# Substitutions in an antibody Fv against a DUF4031 domain-containing protein

An alanine near the end of a helix sits at the heart of this site, its backbone hydrogen-bonded to two consecutive residues of the starting antibody. It belongs to our target, a DUF4031 domain-containing protein from Pseudomonadota. Every structure and binding effect described here is computed, not measured.

Target sequence: MTVYVDNEQIQWRGKLWCHMVADTLPELHEFAQKLGLRRSWFQDHGQYWHYDITVSKRNMALALGAVPGDKRTIVTCAKKLKEEN

Starting Fv: VH: QVQLQQSGAELARPGASVKLSCKASGYTSTIYLDQWLKQRPGQGLEWIGAIVDVLDEIKFTQKFKDKATLTADKSSTTAYMQLSSLASEDSAVYYCARLFLDDDFRAYWGQGTTLTVSS VL: QAVVTQESALTTSPGETVTLTCRSSTGDVEFFALLNWVQEKPDHLFTGLIGGTRPDTPGVPARFSGSLIGDKAALIITGAQTEDEAIYFCALLQNLRFVFGGGTKLTVL

Folding the sequences together gives this model.
């Protein structure tokens, strides 16, 4: 029952972006709501289901109990979210 | 500027309960994380628990799970900690500290409340 | 749960620059954005100085700055003053919980 965040810090439109995934979709969406993310921001159009989050939201996520995830963990979770939903 | 004012010193009997308060003043961001800590004489700070009232998030050390209850009023100006079934080991100074999860995580500290439990 | 390690004591003189460091046992520098530097003065007065590794914090004397040095968080006091004699704690925030280091006793002679 874990939410993972990476630290990619991809620069786009003047902000630095990271990815957020979780072991299950209900956990992911519930956690996203706590961060003030809108459900419509969920990325479900490709193979890797996730939320994109800014560095400030990543910091809030870590404070609320998200765990840093390496690239393998993020990719595995993102693909599993699609495969099981 | 954020300032935290804690309630005054408490004297209690074993077995009683006490409710400590921590009142914030000043204009701040909207997502508050309140920390509660214990310091016995000659010892370092011991973490009791934390609350993010607007998110209904509450955490405790296992030691304090059945000892402490954390609440806040709806305006989020005052946070409370109730300690139950008081014993001599509960005699300590209790601190609150407030952080803002939508800001820079710098903590603001209360002055502490001394609790004395006399048998 | 991380173990936070700090120097036990440091001595400096008025006007000198002194650096206090903080290391996490997990080596997880990603949590340093959530780190707090806290000053404790002799009457149990705690003051939050720095959030994260920021070089400045509004409302705090400008001589206090945060930094990242290698795998350590640092509190840098540029031009130490006699009133800076205190105990300085590094506190790491993880899963809503402050995890404190043992504190550094700074003496200003």
């Amino acid at each position: 029952m874990t939410v993972y965040v990476d630290n990619e810090q991809i620069q786009w439109r003047g902000k630095l972006w990271c990815h957020m995934v979780a072991d299950t979709l209900p956990e992911l969406h519930e956690f996203a709501q706590k961060l003030g993310l809108r459900r419509s921001w969920f990325q479900d159009h490709g193979q890797y289901w996730h939320y994109d989050i800014t560095v400030s939201k990543r910091n809030m996520a870590l404070a609320l109990g998200a765990v840093p995830g390496d690239k393998r963990t993020i990719v595995t979770c993102a693909k599993k979210l699609k495969e099981e939903n | 500027q954020v300032q935290l004012q804690q309630s005054g010193a408490e004297l209690a009997r074993p077995g009683a309960s006490v409710k400590l308060s921590c009142k914030a003043s000043g204009y701040t961001s909207t997502i508050y994380l309140d920390q509660w800590l214990k310091q016995r004489p000659g010892q370092g700070l011991e973490w009791i628990g934390a609350i993010v009232d607007v998110l209904d998030e509450i955490k405790f050390t296992q030691k304090f799970k059945d000892k402490a209850t954390l609440t806040a009023d709806k305006s989020s100006t005052t946070a409370y900690m109730q300690l139950s079934s008081l014993a001599s080991e509960d005699s300590a100074v209790y601190y609150c500290a407030r952080l803002f999860l939508d800001d820079d995580f710098r903590a603001y500290w209360g002055q502490g409340t001394t609790l004395t439990v006399s048998s | 749960q991380a173990v936070v390690t700090q120097e036990s004591a440091l001595t400096t003189s008025p006007g000198e620059t002194v650096t206090l460091t903080c290391r996490s046992s997990t080596g997880d520098v990603e949590f340093f954005a959530l780190l707090n530097w806290v000053q404790e003065k002799p009457d149990h007065l705690f003051t939050g100085l720095i959030g994260g590794t920021r070089p400045d914090t509004p409302g705090v004397p400008a001589r206090f700055s945060g930094s990242l040095i290698g795998d350590k968080a640092a509190l840098i006091i540029t031009g130490a003053q006699t009133e800076d004699e205190a105990i300085y704690f590094c506190a790491l925030l993880q899963n809503l919980r402050f995890v404190f280091g043992g504190g550094t006793k700074l003496t200003v002679l």

HC and LC mark the binder's heavy and light chains, and numbering runs sequentially along each chain rather than following an antibody scheme.

At the start, LC Asn95 and LC Leu96 make those bonds to target Ala63. Hydrophobic side chains from both chains cover the target helix from Asn59 to Leu64, while HC Glu57 and LC Glu30 form salt bridges with target Lys34 and Arg58, respectively.

## Round 1: HC Phe105Pro

HC Phe105, in CDR-H3, rests against target Asn59. For the proline variant, we'd expect weaker binding than the starting design's, so phenylalanine stays. Proline makes no lasting target contact, probably because its small ring cannot reach the helix; it may also constrain the loop.

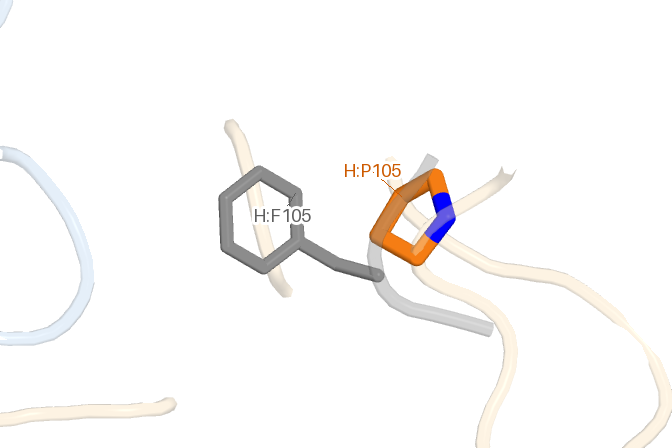
HC Phe105Pro, with the old binder overlaid on the new pose, the old side chain gray and the new one orange; target residues, blue in other close-ups, are too distant to draw. These views use one predicted model apiece and draw its polar contacts as dashes; the text goes by what most predictions agree on, which may be fewer bonds.

## Round 2: HC Phe105Met

Methionine now replaces the same ring beside target Asn59. The predicted effect on binding is essentially no change, and the starting design remains the running best. Methionine preserves the contact, suggesting that reach matters more here than aromaticity.

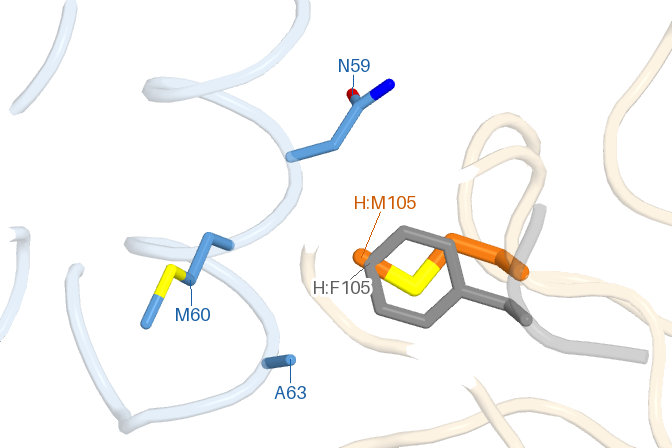
HC Phe105Met with target Asn59, Met60 and Ala63.

## Round 3: LC Leu96Met

LC Leu96, in CDR-L3, bonds to the backbone of target Ala63 and lies against target Leu64. Methionine likely makes a tighter binder, according to the prediction, and this variant becomes the running best. Both contacts persist, so they do not explain the gain. The flexible, unbranched side chain may simply fit better.

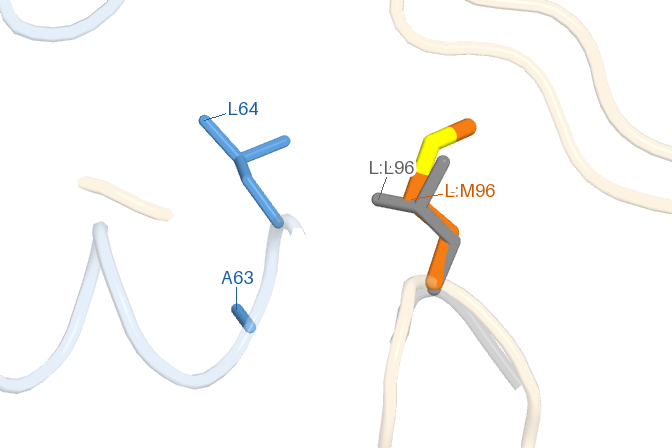
LC Leu96Met with target Ala63 and Leu64.

## Round 4: HC Ile31Leu

HC Ile31, in CDR-H1, touches target Met60. Introduced into the running best, leucine produces a predicted gain in binding and is carried forward. It still meets target Met60, while HC Leu101 loses a contact with target Leu64. Moving the branch point away from the backbone may ease packing, though the contacts alone show no advantage.

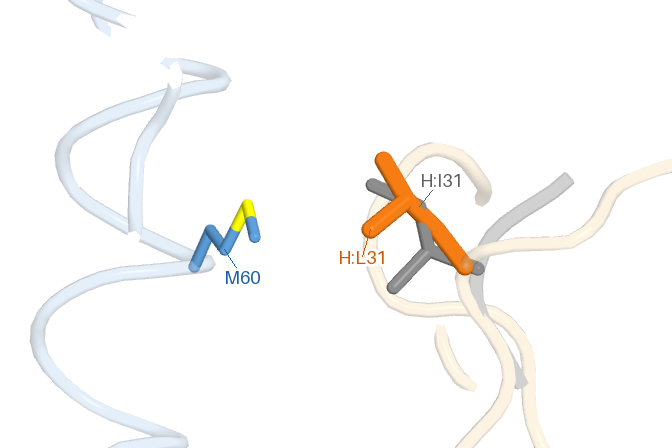
HC Ile31Leu with target Met60.

## Round 5: HC Phe105Tyr

This substitution adds a hydroxyl to the ring touching target Asn59. Should the binder carry it, its affinity is expected to hold steady, so phenylalanine is retained. Tyrosine keeps the packing and hydrogen-bonds to the backbone of target Met60, but HC Leu55 loses touch with target Lys34. The new bond may only repay that loss and the cost of stripping water from the hydroxyl.

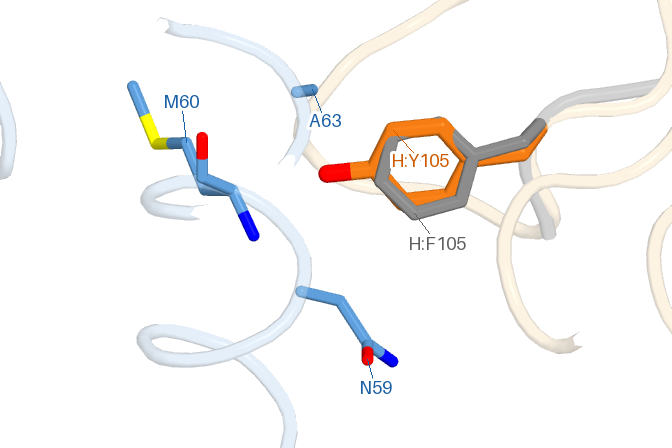
HC Phe105Tyr with target Asn59, Met60 and Ala63.

## Round 6: HC Leu33Ile + HC Phe105Tyr + LC Gln94Leu

HC Leu33, in CDR-H1, has no stable target contact, HC Phe105 meets target Asn59, and LC Gln94, in CDR-L3, grazes target Ala63. For this variant, we'd expect far weaker binding than the running best's, and it is dropped.

HC Ile33 and LC Leu94 engage no more than their predecessors. The tyrosine touches target Asn59 and Ala63 and again bonds to the backbone of target Met60, but HC Leu31 loses its packing on that methionine. This loss may contribute, although no single substitution can be blamed.

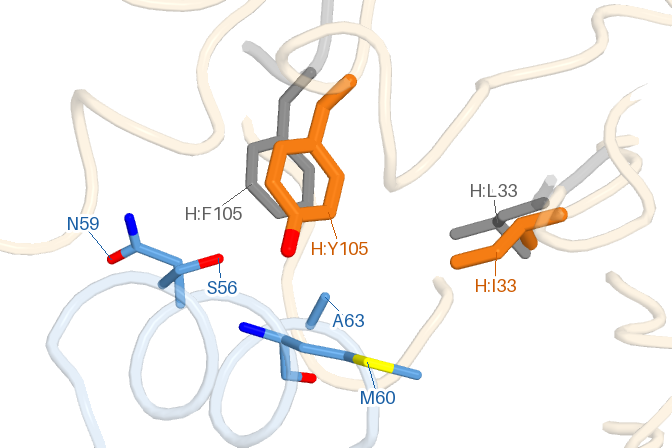
HC Phe105Tyr and HC Leu33Ile with target Ser56, Asn59, Met60 and Ala63.

## Round 7: HC Leu55Ser + HC Glu57Tyr + LC Ala33Gly

In CDR-H2, HC Leu55 lies against target Lys34 and Leu64, and HC Glu57 touches and salt-bridges that lysine. LC Ala33, in CDR-L1, brushes target Asn59. The computed call for the trio is a loss in binding, so the running best stands.

Serine and tyrosine both touch and hydrogen-bond to target Lys34, serine through the lysine's backbone, while glycine makes no steady contact. The pose shifts: HC Leu31 gains target Ser56 and HC Val52 gains target Met60 and Leu64, but the LC loses contacts with target Arg58, Asn59 and Leu62. The HC's gains seem not to compensate for loosening CDR-L1.

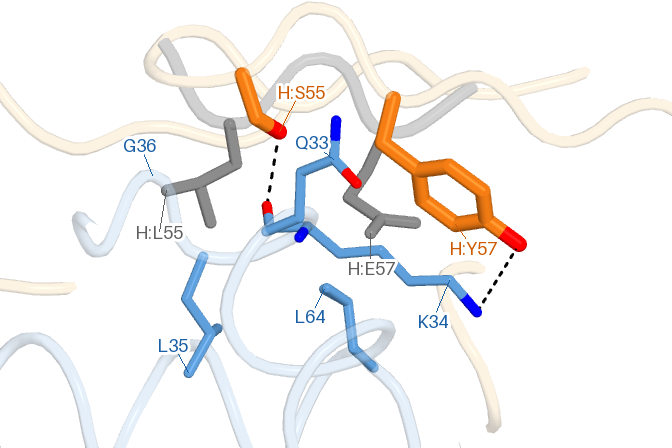
HC Leu55Ser and HC Glu57Tyr, with the old binder overlaid on the new pose, near target residues including Lys34 and Leu64.

## Round 8: HC Glu57Leu + LC Gln94Leu + LC Phe98Leu

HC Glu57 pairs with target Lys34, LC Gln94 skims target Ala63, and LC Phe98, in CDR-L3, has no regular target partner. Together the three leucines are predicted to make a tighter binder, which becomes the running best.

HC Leu57 gives up the salt bridge but spans target Lys34 and Leu64, LC Leu94 meets target Leu62, and LC Leu98 stays unengaged. New backbone hydrogen bonds link HC Leu55 to target Lys34 and LC Asn95 to target Leu62, and HC Phe105 reaches target Ala63. Packing is lost between HC Leu55 and target Leu64, and between HC Leu101 and target Met60.

Lysine has a long hydrocarbon stem, and exposed salt bridges often contribute little, so nonpolar packing may be a good trade. The credit belongs to the three substitutions jointly.

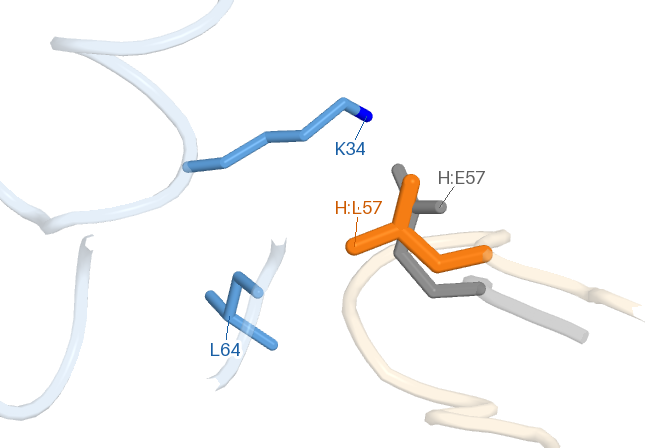
HC Glu57Leu with target Lys34 and Leu64.

## Round 9: HC Leu57Trp + HC Phe105Met + LC Leu93Arg

HC Leu57 covers target Lys34 and Leu64, HC Phe105 covers target Asn59 and Ala63, and LC Leu93, in CDR-L3, also touches that alanine. Introduced into the running best, these substitutions produce a large predicted loss and are discarded. No reliable pose emerges, so the new contacts are unknown. Tryptophan's bulk or arginine's charge could disrupt a close nonpolar fit, but that is conjecture.

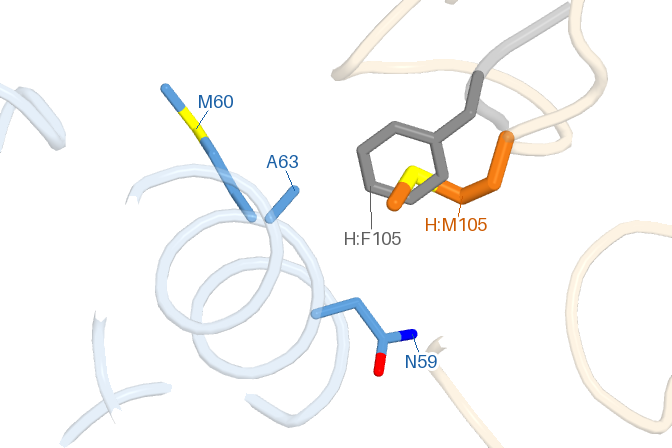
HC Phe105Met with target Asn59, Met60 and Ala63.

## Round 10: HC Asp53Glu

HC Asp53 lies in CDR-H2 without a steady hold on the target. Should the binder carry glutamate here, its modelled affinity stays about level, and aspartate is kept. The longer side chain finds no partner either, which probably explains the indifference.

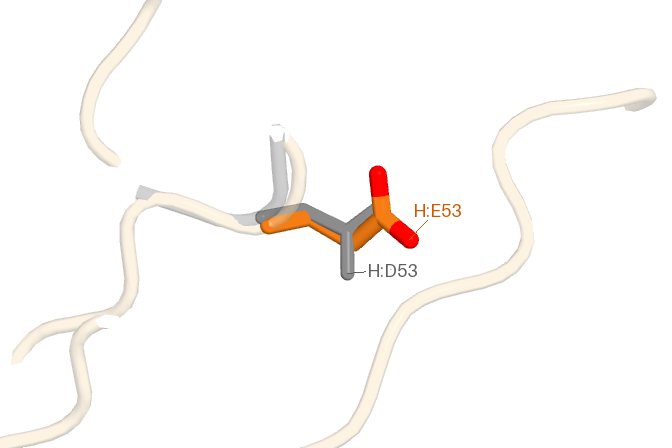
HC Asp53Glu, with no target residue near enough to draw.

## Round 11: HC Asp56Gly

HC Asp56, in the same loop, also lacks a lasting target contact. For the glycine variant, we'd expect binding on par with the running best's, so nothing is carried forward. Glycine adds no contact, and the removed charge appears to matter little.

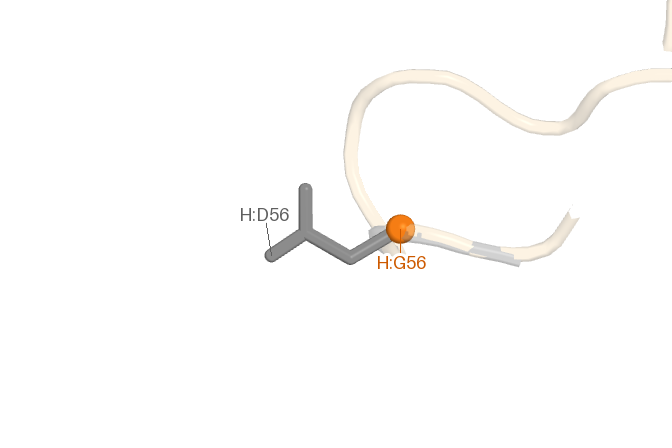
HC Asp56Gly, with no target residue within drawing range.

## Round 12: HC Leu101Ile + LC Leu34Asn + LC Asn95Ser

HC Leu101, in CDR-H3, now only grazes target Met60 and Leu64. LC Leu34, in CDR-L1, sits against target Asn59, Leu62 and Ala63, while LC Asn95 bonds to the backbone of target Leu62 and Ala63 and touches target Gly65. The computed call is a large loss in binding, and the running best is unchanged.

HC Ile101 gains packing on target Met60, but both new LC residues make only glancing contact. LC Phe31 and LC Leu94 lose target Leu62, and HC Leu55 loses its bond to target Lys34. Smaller polar side chains plausibly unseat the LC from the helix, though the three effects are not separated.

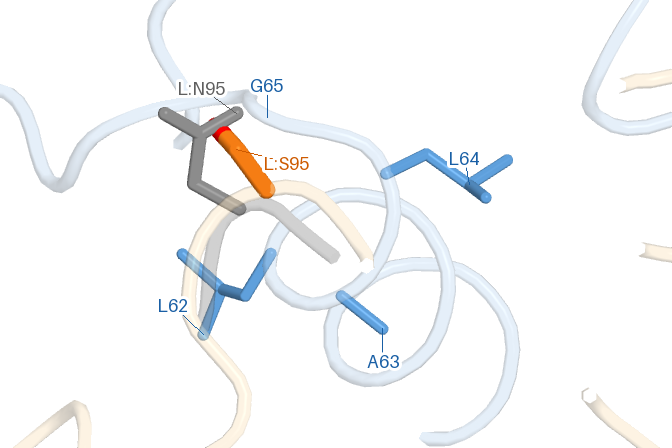
LC Asn95Ser with target Leu62, Ala63, Leu64 and Gly65.

## Round 13: HC Val52Glu

HC Val52, in CDR-H2, lightly brushes target Leu64. Glutamate is predicted to make a much looser binder, so valine stays. The glutamate touches target Lys34 and Leu64 and salt-bridges the lysine. HC Leu101 also gains target Leu64, while HC Leu57 loses target Lys34. Burying a carboxylate among nonpolar groups probably costs more than the salt bridge returns.

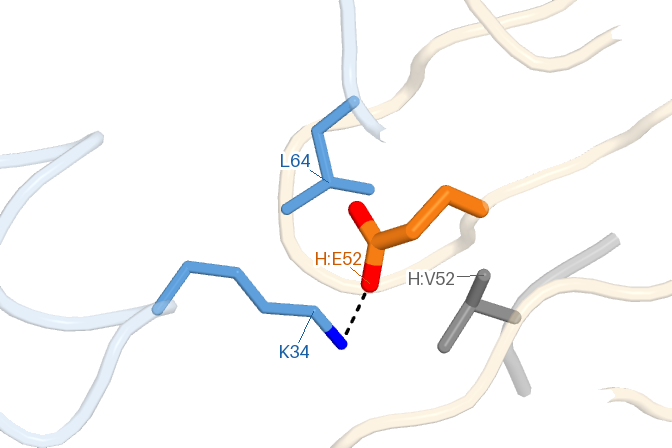
HC Val52Glu with target Lys34 and Leu64.

## Round 14: HC Leu33Ile

HC Leu33, which has no stable target contact, now changes alone. Introduced into the running best, isoleucine produces no net change in predicted binding and is not kept. It too remains unengaged. This suggests it was not the sole cause of the loss in round 6, although the surrounding design differs.

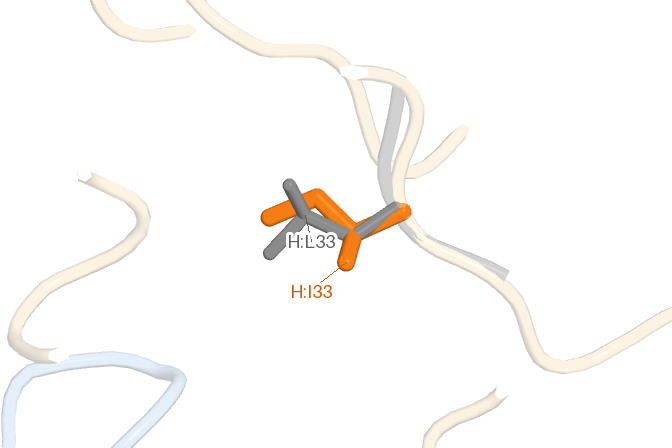
HC Leu33Ile, with no target residue close enough to show.

## Round 15: LC Phe31Tyr

LC Phe31, in CDR-L1, lies across target Leu62 and Pro68. Should the binder carry tyrosine, its affinity is expected to fall, so phenylalanine remains. Tyrosine keeps target Pro68, but both it and LC Leu94 lose target Leu62. Accommodating the polar hydroxyl may draw the ring off this hydrophobic patch.

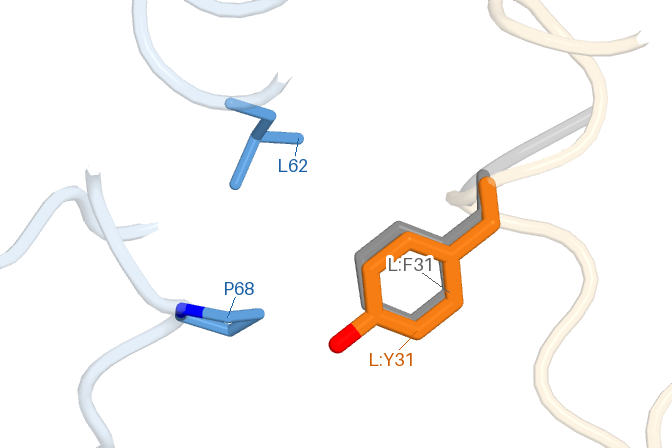
LC Phe31Tyr with target Leu62 and Pro68.

## Round 16: HC Leu99Val + LC Asp56Arg + LC Met96Leu

Neither HC Leu99, in CDR-H3, nor LC Asp56, in CDR-L2, steadily touches the target. LC Met96 bonds to target Ala63 and rests on target Leu64. For this variant, we'd expect binding comparable to the running best's, and it is set aside.

The valine and arginine find no partners, and LC Leu96 keeps both contacts. HC Leu55 regains target Leu64 as LC Leu34 loses target Ala63. Reversing round 3 thus carries no evident cost here, perhaps because the other substitutions compensate or because methionine's advantage depends on context.

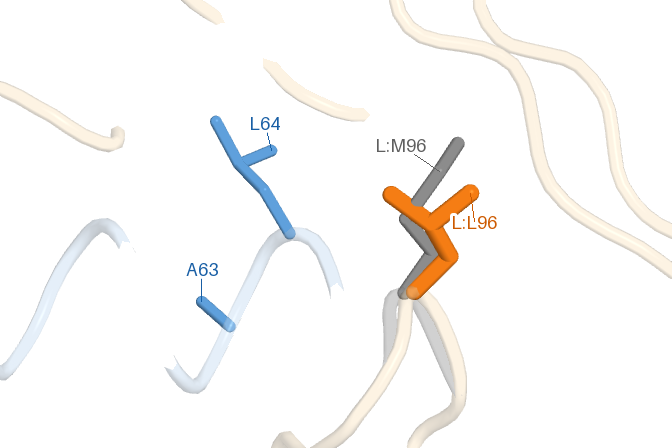
LC Met96Leu with target Ala63 and Leu64.

## Round 17: LC Asn95Asp

LC Asn95 hydrogen-bonds to target Leu62 and Ala63 and lies against target Gly65. The computed call for aspartate is no appreciable change in binding, and asparagine stays. All these contacts survive, presumably because the bonds run between backbones and the two side chains have similar shapes.

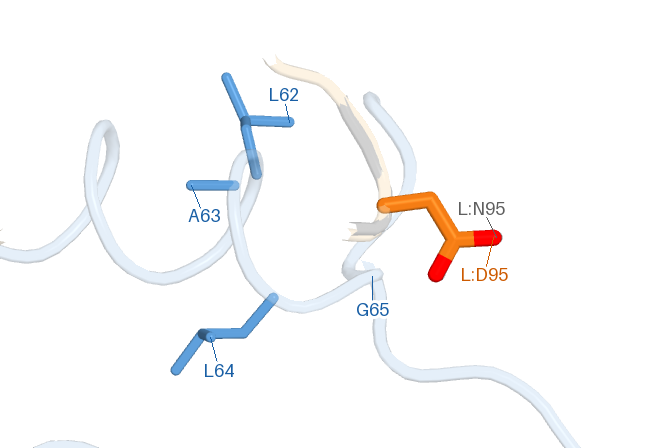
LC Asn95Asp with target Leu62, Ala63, Leu64 and Gly65.

## The final design

The overall best comes from round 8 and carries HC Ile31Leu + HC Glu57Leu + LC Gln94Leu + LC Leu96Met + LC Phe98Leu. It is predicted to bind far better than the starting design, and its interface is modelled with confidence.

Final Fv: VH: QVQLQQSGAELARPGASVKLSCKASGYTSTLYLDQWLKQRPGQGLEWIGAIVDVLDLIKFTQKFKDKATLTADKSSTTAYMQLSSLASEDSAVYYCARLFLDDDFRAYWGQGTTLTVSS VL: QAVVTQESALTTSPGETVTLTCRSSTGDVEFFALLNWVQEKPDHLFTGLIGGTRPDTPGVPARFSGSLIGDKAALIITGAQTEDEAIYFCALLLNMRLVFGGGTKLTVL

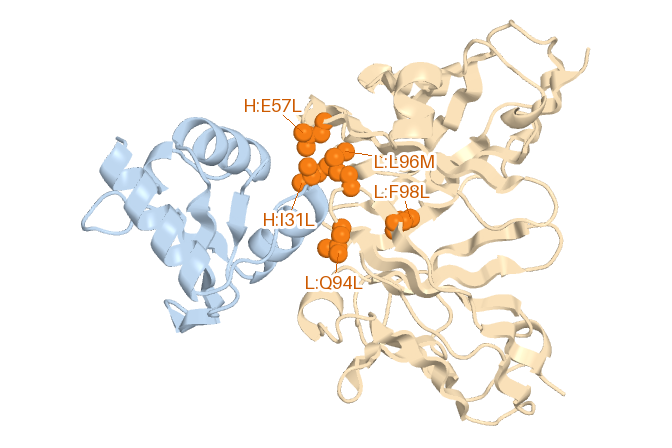
The final complex, with the target pale blue, the binder pale orange and side chains that differ from the start as orange spheres.

## What this target wants

The predictions favor nonpolar packing around the target helix, anchored by backbone hydrogen bonds from LC positions 95 and 96 at target Leu62 and Ala63. Asparagine or aspartate suits LC 95, and methionine has an edge over leucine at LC 96 when changed alone. Leucines at LC 34, 93 and 94 surround this anchor. LC 31 prefers phenylalanine to tyrosine against target Leu62 and Pro68, while LC Glu30, never varied, engages target Arg58 and Asn7.

On the HC, the predictions favor leucine at 31 against target Met60, and the best design places leucines at 55 and 57 beside target Lys34. HC 105 appears to need enough reach to meet target Asn59, which phenylalanine, methionine and tyrosine provide and proline does not.

They argue against glutamate at HC 52 and, less directly because those substitutions came in groups, against small polar residues at LC 34 or HC 55, serine at LC 95, bulky rings at HC 57 and arginine at LC 93. In these models, an added hydrogen bond or salt bridge is no assurance of a gain, so weigh each against the packing it displaces.